A binder at this site must satisfy a chemically mixed surface, where charged, amide and aromatic side chains lie close together on β-strands bordered by loops. Covering the nonpolar patches sheds water, but polar groups buried along with them need new partners. The target is a TY-Chap central domain-containing protein from Chloroflexota, possibly one domain of it, and the binder is a 126-residue nanobody. All structures and outcomes here come from prediction, and no binding has been measured.

Target sequence: MVFKRPAKKQNEADLQSYASTVAQILLGIGIDPQQAAMPVQQGYGWNFKRGSALVEIYIAVHEGVGYLQVLSPLIELPQANLLPLYRRLLEINLQITAAALGIHNDVVYVFHERPLEGMDAKEAGDIINMIGGYADDLDDKLVQEFGGRLYGRI

Starting nanobody: QVQLVESGGGLVQAGDSLRLSCAASGRTSEIYAMAWFRQAPGKEREFVAAIILNIDHTYYADSVRGRFTISKDNAKNTVNLRMNSLKSEDTAIYYCAASLGGLGLRPWYPGDYNYWGQGTQVTVSS

Here is the predicted structure of the unmutated complex.
């Protein structure tokens, strides 16, 4: 109610500044940030292709805290033998750095989420590159081992 | 609120080409992806093609890959489906669909789309 208005106004300028940082990072890797911009209900979003992978970047607010979220869908789940796949995803989660695997709507994602506070452009760029690299590396391996369907191609 | 209107259906012979269009109106700036699905009598709705609008990334069902092309026309807020080398198996009502969200979207699943057109009939005779 009345105690929420200053928090909303304070966060908008900060989000725009972080969105500009993401746009500069995209420009620096050869991606037009205006073309990569996508509609989101709140905050900012971009997507782009890296090899076969689709990389998604969000600047979002959750319970008053701003976050950078970088995700890539890897595979649609196969129809059978899900337990071996789930075990492998858990094993990979212990092996990869500053990233996690998860499932949403029967799609396996690799993702990173962190608060915006204290983040600079180098950190954001490193996260974007890391998720793109994991996505390229993992999607083919998971389909080869477990089946399912590459999300970036049908 | 988004409204979708399909056009371009009709009766054609096998081997012919046809172009479907889907015009979007209303809050079209919120659309993340658009797709074509089709439904033959007595069958479930089947994925045909989809496009992620801002990056022109496309998806195709195996049964139409190489024959059909989905594309957008930004100036007219339309998405087109050019259908070449039509077969009798392509006979169906073709539906346009739109999704507002990217996260978790499976372009090939009808349940992940928020808005639907009324459909346009395509009939391919041999």
């Amino acid at each position: 109610m009345v105690f929420k208005r200053p928090a909303k106004k304070q966060n908008e300028a900060d989000l725009q500044s972080y969105a500009s940082t993401v746009a500069q990072i995209l420009l620096g890797i050869g991606i037009d940030p205006q073309q990569a911009a996508m509609p989101v209900q709140q905050g900012y979003g971009w997507n782009f292709k890296r090899g076969s992978a689709l990389v998604e970047i969000y600047i979002a607010v959750h319970e008053g805290v701003g976050y950078l979220q970088v995700l890539s869908p890897l595979i649609e789940l196969p129809q059978a033998n899900l337990l071996p796949l789930y075990r492998r995803l858990l094993e990979i989660n212990l092996q990869i750095t500053a990233a996690a695997l998860g499932i949403h709507n029967d799609v396996v994602y690799v993702f990173h989420e962190r608060p915006l506070e204290g983040m600079d452009a180098k950190e954001a760029g490193d996260i974007i590159n890391m998720i793109g690299g994991y996505a390229d590396d993992l999607d083919d391996k998971l389909v080869q081992e477990f089946g399912g369907r590459l999300y970036g191609r049908i | 609120q988004v409204q979708l209107v399909e056009s371009g259906g009709g009766l054609v012979q096998a081997g012919d080409s046809l172009r479907l269009s889907c015009a979007a109106s209303g809050r079209t700036s919120e659309i993340y992806a658009m797709a074509w699905f089709r439904q033959a009598p007595g069958k479930e709705r089947e994925f045909v093609a989809a496009i992620i609008l801002n990056i022109d990334h496309t998806y195709y069902a195996d049964s139409v890959r190489g024959r059909f092309t989905i594309s957008k026309d930004n100036a007219k807020n339309t998405v087109n489906l050019r259908m070449n080398s039509l077969k009798s198996e392509d006979t169906a009502i073709y539906y346009c669909a739109a999704s507002l969200g990217g996260l978790g979207l499976r372009p090939w699943y009808p349940g992940d789309y928020n808005y639907w057109g009324q459909g346009t009939q395509v009939t391919v005779s041999s």

Numbering is sequential along each chain, without an antibody scheme. Residues belong to the nanobody unless marked as the target's. Initially, CDR1 and CDR2 meet the target around its Met38, Asn47 and Lys49, while CDR3 reaches the target's 104–109 segment and C-terminal tail. Each candidate is built on and compared with the current lead, beginning with this design.

Tyr109→Arg in CDR3 is strongly disfavored by the calculation. The tyrosine has no persistent target contact, and the variant cannot be placed reliably, so the contacts leave the loss unexplained. The starting design remains the current lead.

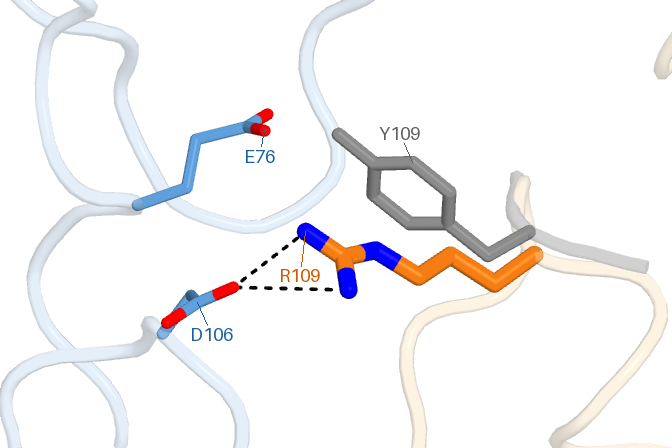
Tyr109→Arg with target Glu76 and Asp106; in the close-ups, old side chains are gray, new ones orange and target residues blue. Each close-up shows one of several predicted models, with close polar atoms joined by dashes; the discussion ignores those that don't recur across predictions.

Tyr59→His in CDR2, with Leu103→Ser and Pro107→Leu in CDR3, is predicted to diminish binding greatly. His59 trades contact with target Ile154 for contact with target Tyr151 and a hydrogen bond to target Glu76, and Leu107 keeps the proline's contact with target Tyr151. However, Leu103 lies against target Leu71, His104 and Tyr109, whereas serine only grazes the histidine. Uncovering this patch may be costly, as may losing the Arg106 salt bridge to target Asp106.

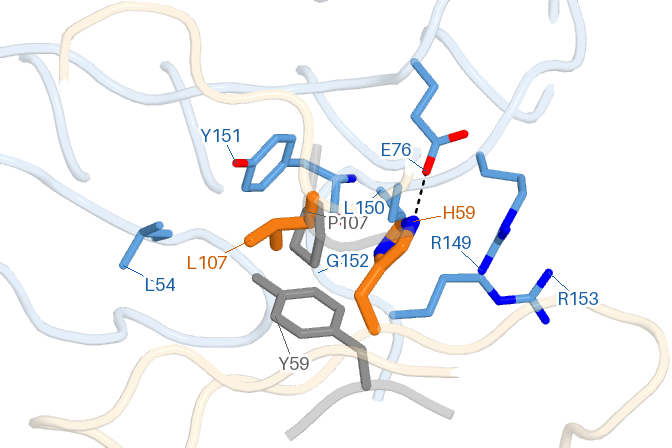
Tyr59→His and Pro107→Leu with target residues including Glu76, Tyr151 and Gly152.

With Ser29→Gly, Glu30→Thr and Tyr32→Phe in CDR1, computed binding goes down sharply. Ser29 and Glu30 merely brush target Pro39, but Tyr32 rests on target Met38 and hydrogen-bonds to target Asn47. Phenylalanine lacks the hydroxyl for that bond, a possible cause, although the variant's position on the target is uncertain.

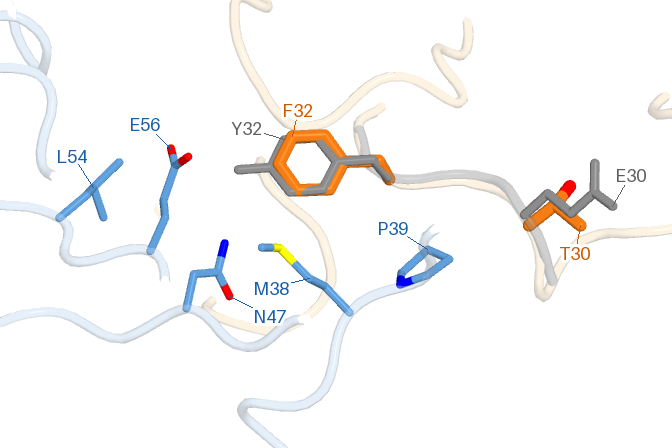
Tyr32→Phe and Glu30→Thr with target Met38, Pro39 and Asn47.

For Tyr59→Asp in CDR2, plus Leu105→Met and Arg106→Asn in CDR3, the predicted effect is strongly negative, and no dependable complex emerges. Leu105 bonds to target Tyr151 through its backbone, which methionine could preserve. Aspartate, however, poorly replaces a ring against target Ile154, and the short, neutral asparagine cannot reproduce arginine's salt bridge to target Asp106.

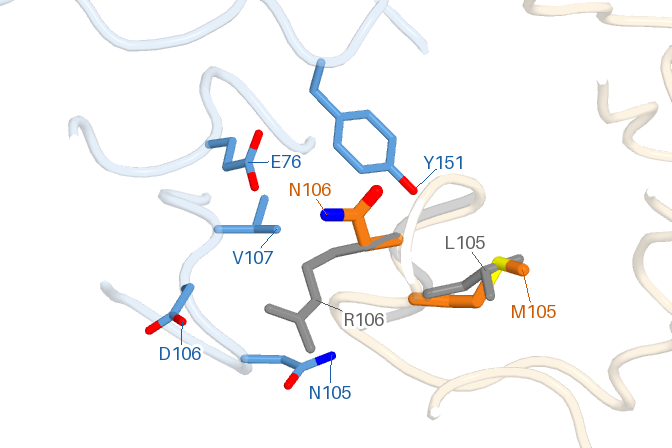
Arg106→Asn and Leu105→Met, overlaid on the earlier design's pose, with target Asn105, Asp106, Val107 and Tyr151.

Combining Tyr32→Phe in CDR1, Ile52→Met in CDR2 and Gly104→Asp in CDR3 makes predicted affinity decrease steeply, leaving the binding geometry unresolved. The Tyr32 hydroxyl is again removed, while Ile52 has only marginal contact with target Asn47 and Leu54. The Gly104 backbone bonds to target Asn105 and Tyr109, and a carboxylate here might be buried without a partner.

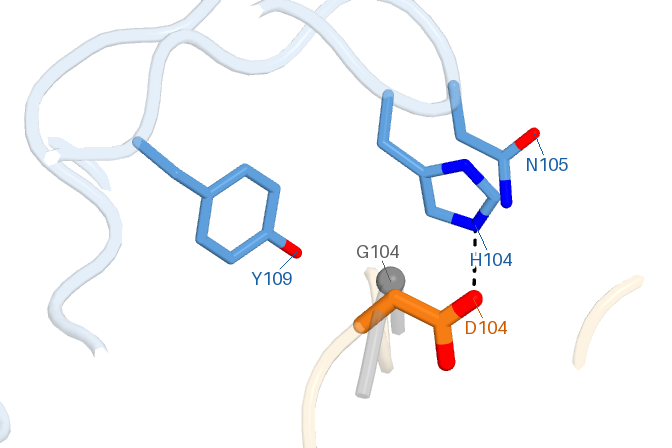
Gly104→Asp with target His104, Asn105 and Tyr109.

The CDR3 substitutions Leu103→Arg, Gly104→Phe and Trp108→Tyr are favored by the calculation. Arg103 leaves the leucine's patch to lie along target Tyr58, bonding to it through the backbone and also hydrogen-bonding to target Gln69. Phe104 gives up glycine's backbone bonds but takes over contact with target His104 and Tyr109. Tyr108 retains the hydrogen bond to target Glu76 and contact with target Ile154. Elsewhere, His57 gains a hydrogen bond to target Lys49, framework Asp62 pairs backbones with target Ile154, and the Arg106 salt bridge disappears. The gain may reflect an aromatic ring covering the patch while arginine reaches new partners, but no substitution is tested alone. All three enter the current lead.

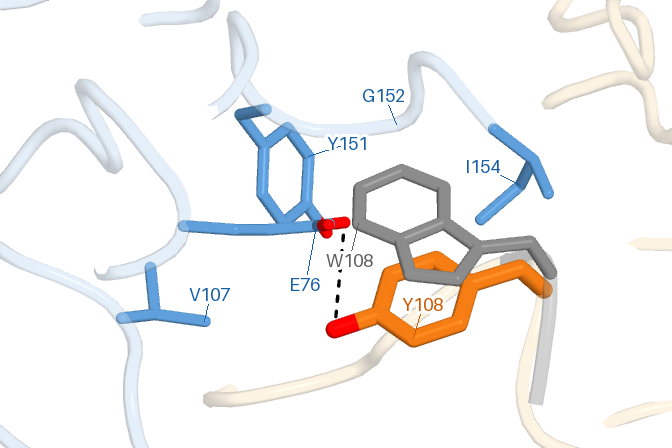
Trp108→Tyr with target Glu76, Tyr151 and Ile154.

Ile55→Tyr and His57→Val in CDR2, with Arg103→Leu in CDR3, send computed binding far down. The variant has no trustworthy placement. Tyrosine adds bulk where Ile55 meets target Asn47, and the other new side chains are nonpolar, unable to replace the hydrogen bonds from His57 to target Lys49 and from Arg103 to target Gln69.

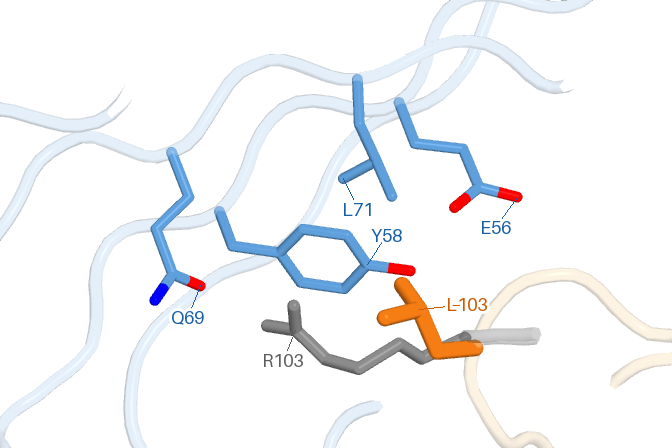
Arg103→Leu, overlaid on the earlier design's pose, with target Tyr58, Gln69 and Leu71.

The predicted effect of Arg103→Pro, Leu105→Pro and Tyr108→Trp in CDR3 is negative. Pro105 keeps the backbone bond to target Tyr151 and adds contact with target Glu56. Trp108 covers more of the target's tail but forms no hydrogen bond to target Glu76, while Pro103 loses arginine's hydrogen bonds and scarcely reaches target Tyr58. The added surface apparently fails to repay the lost polar contacts.

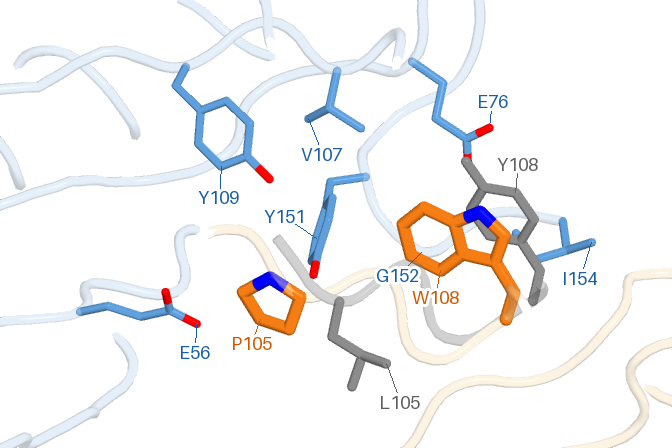
Tyr108→Trp and Leu105→Pro with target Glu56, Glu76, Tyr151 and Ile154.

His57→Asp in CDR2 is predicted to boost binding. The residue still lies against target Lys49, but a salt bridge replaces histidine's hydrogen bond. Because the substitution is made alone, the gain belongs to this position, most plausibly through pairing a carboxylate with the lysine's positive charge. Asp57 joins the current lead.

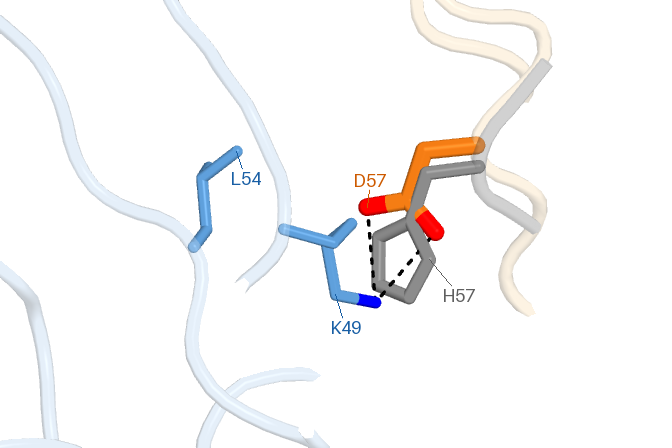
His57→Asp with target Lys49 and Leu54.

Asn54→His in CDR2 causes a large decrease in predicted affinity, with no credible arrangement of the complex. Asn54 hydrogen-bonds to the backbone of target Gln35, Ala36 and Ala37, as well as to target Asn47. Its compact amide can donate and accept at once, in a geometry that the bulkier imidazole probably cannot match.

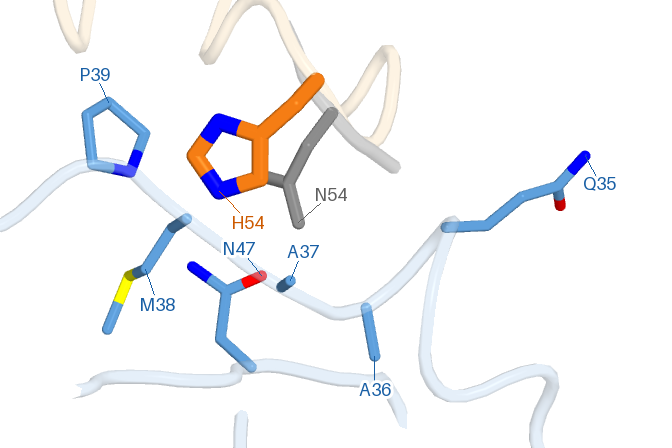
Asn54→His with target Gln35, Ala36, Ala37 and Asn47.

Asp56→Glu in CDR2 leaves computed binding essentially unchanged. Neither acid engages the target steadily, and the extra methylene preserves the charge. The current lead keeps Asp56.

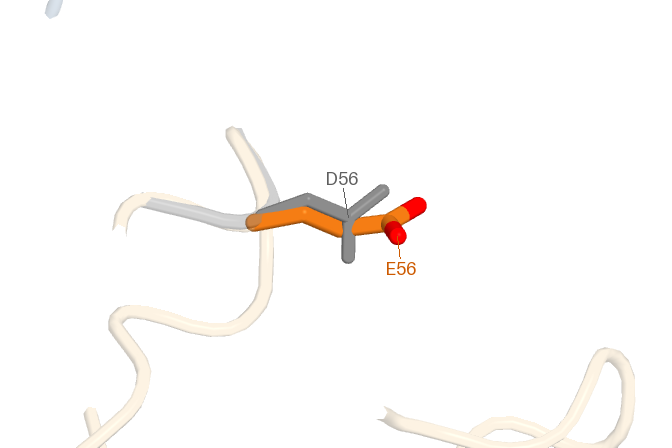
Asp56→Glu, with no target residue close enough to draw.

Tyr109→Arg in CDR3, now made on the current lead, has a neutral predicted effect and is not retained. Neither side chain holds a lasting target contact. The contrast with its large penalty in the starting design suggests that tolerance depends on the rest of the nanobody.

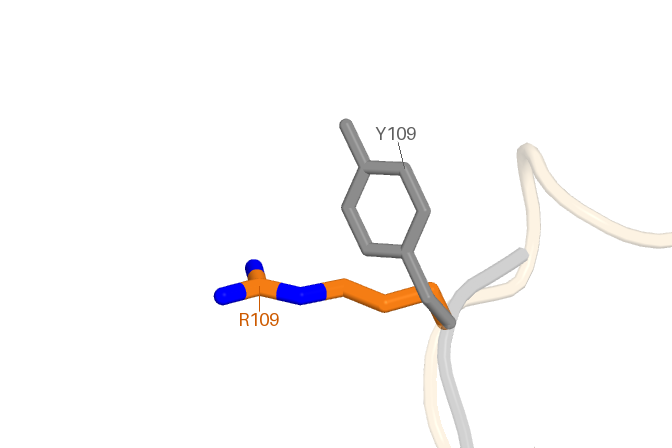
Tyr109→Arg, with no target residue within drawing range.

The calculation heavily disfavors Tyr32→Ser in CDR1, Asp57→Gln in CDR2 and Phe104→Thr in CDR3 together, and yields no reliable structure. Tyr32 at this stage contacts target Met38 and bonds to target Glu56, while Phe104 covers target His104 and Tyr109. Both rings give way to small polar groups, and glutamine removes the charge facing target Lys49. Any of these losses could contribute.

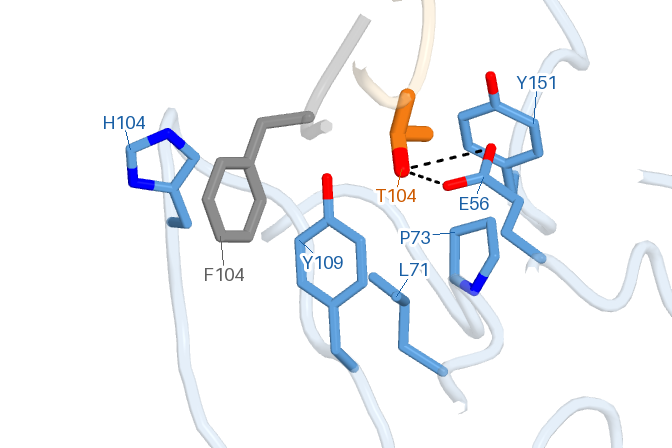
Phe104→Thr with target Leu71, His104 and Tyr109.

With Glu30→Ile in CDR1, and Ser99→Leu and Leu100→Glu in CDR3, predicted affinity increases. Ile30 only skims target Pro39, as the glutamate does, and position 99 stays out of steady contact. Glu100 hydrogen-bonds to target Gln41, which leucine hardly reaches. The neighboring Gly101 and Gly102 gain backbone bonds to target Gln41 and Tyr58, respectively, and Arg103 settles against target Gln69. A better seated loop is the likely explanation, though Glu100 cannot be credited alone. All three substitutions pass into the current lead.

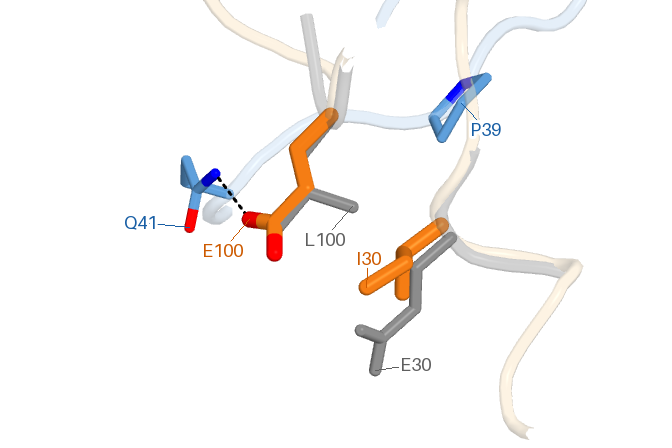
Leu100→Glu and Glu30→Ile with target Pro39 and Gln41.

Computed binding goes down markedly for Tyr59→Asp in CDR2 with Gly101→Ser and Arg106→Gln in CDR3, and the variant's orientation is uncertain. Aspartate removes a ring now resting on target Tyr151 and Gly152. Serine could disturb the backbone conformation that lets Gly101 bond to target Gln41. Glutamine may be too short to copy Arg106, which lies along target Asn105 and Val107 and bonds to the former's backbone.

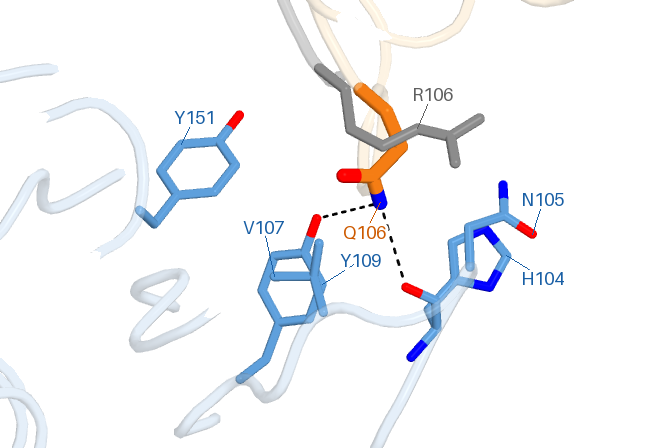
Arg106→Gln with target His104, Asn105 and Val107.

Tyr32→Met in CDR1, with Phe104→Leu and Pro107→Ala in CDR3, has a large negative predicted effect and gives no well-defined complex. The replacements are all nonpolar, but each removes a ring: Tyr32 against target Met38, Phe104 against target His104 and Tyr109, and Pro107 against target Tyr151. Shape and rigidity may therefore matter beyond hydrophobicity.

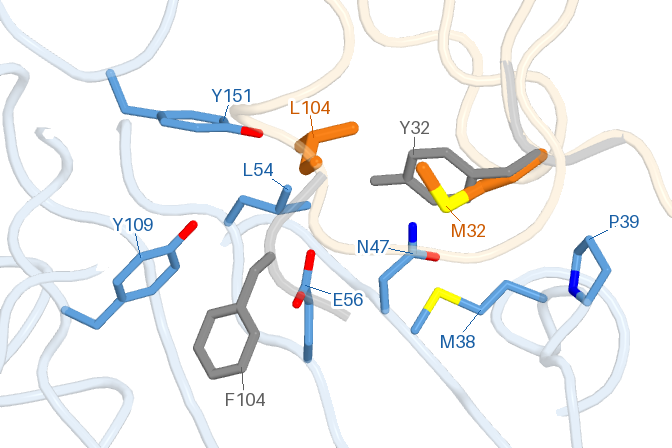
Phe104→Leu and Tyr32→Met, overlaid on the earlier design's pose, with target Met38, Tyr109 and Tyr151.

Tyr32→Pro in CDR1, Ile55→His in CDR2 and Arg103→Leu in CDR3 are together predicted to diminish binding severely. The new contacts cannot be assigned with confidence. Proline may distort the loop beside target Met38, histidine alters the shape facing target Asn47, and leucine cannot supply arginine's hydrogen bond to target Gln69.

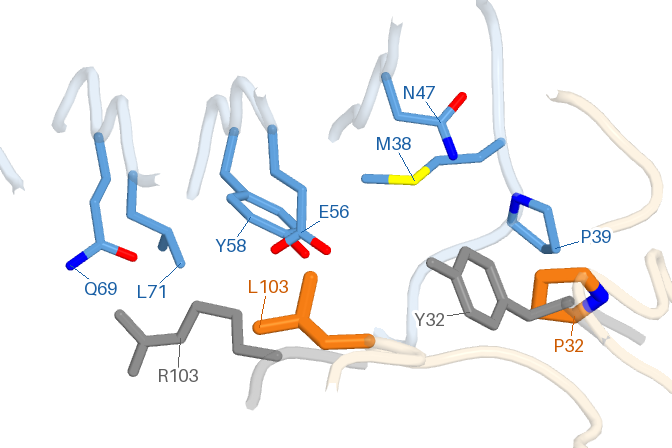
Arg103→Leu and Tyr32→Pro, overlaid on the earlier design's pose, with target Met38, Tyr58 and Gln69.

For Ser29→Ile in CDR1, Tyr59→Asn in CDR2 and Leu105→Phe in CDR3, predicted affinity decreases greatly. Position 29 remains peripheral to target Pro39, and Phe105 preserves the backbone bond to target Tyr151. Asn59 still touches target Gly152 but loses target Tyr151. Asp62 also releases target Ile154, and Glu100 loses its bond to target Gln41. Although Tyr32 regains a bond to target Asn47, the pattern suggests a looser hold on the tail and on the target's loop around Gln41.

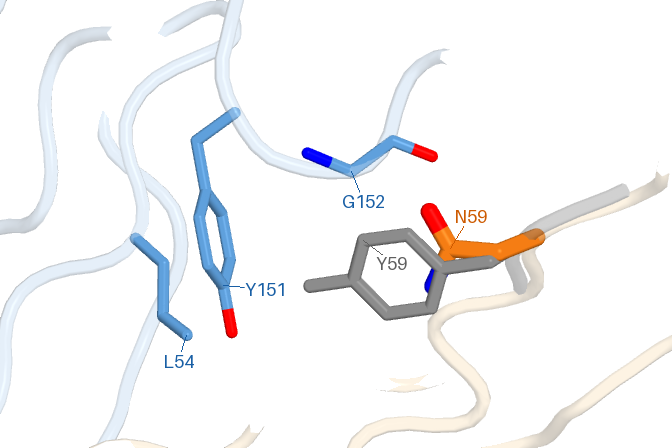
Tyr59→Asn with target Leu54, Tyr151 and Gly152.

The best design overall carries Glu30→Ile, His57→Asp, Ser99→Leu, Leu100→Glu, Leu103→Arg, Gly104→Phe and Trp108→Tyr. The calculation favors it over the starting design by a wide margin and models its interface with confidence.

Final nanobody: QVQLVESGGGLVQAGDSLRLSCAASGRTSIIYAMAWFRQAPGKEREFVAAIILNIDDTYYADSVRGRFTISKDNAKNTVNLRMNSLKSEDTAIYYCAALEGGRFLRPYYPGDYNYWGQGTQVTVSS

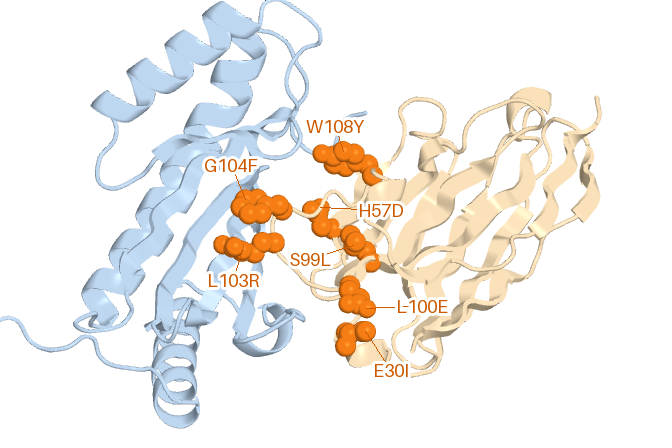
The final complex, with the target pale blue, the nanobody pale orange and side chains that differ from the start as orange spheres.

For this target, the predictions favor precisely matched polar groups alongside rings that cover its exposed side chains. The clearest preferences, each tested alone, are in CDR2: asparagine over histidine at 54, against the backbone of target residues 35–37, and aspartate over histidine at 57, opposite target Lys49.

The other preferences are inferred from combined substitutions. In CDR3, the favored arrangement has an acceptor such as Glu100 for target Gln41, glycines at 101 and 102 for backbone bonding, and the long polar Arg103 for target Tyr58 and Gln69. It continues with aromatic Phe104 over target His104 and Tyr109, Arg106 along target Asn105 and Val107, and Tyr108 bonded to target Glu76. Tyr59, Pro107 and Tyr108 hold the target's tail around Tyr151, helped by the backbone of Leu105 and by framework Phe47 and Asp62 at target Ile154. Tyr32 and Ile55 cover target Met38 and Asn47, respectively.

The predictions argue against candidates that replace the tyrosines at 32 or 59, shrink Phe104, or shorten the arginines at 103 or 106. Positions 56 and 109 lie outside steady contact and show no computed gain from the substitutions tried, and even there a change tolerated in one design may be costly in another.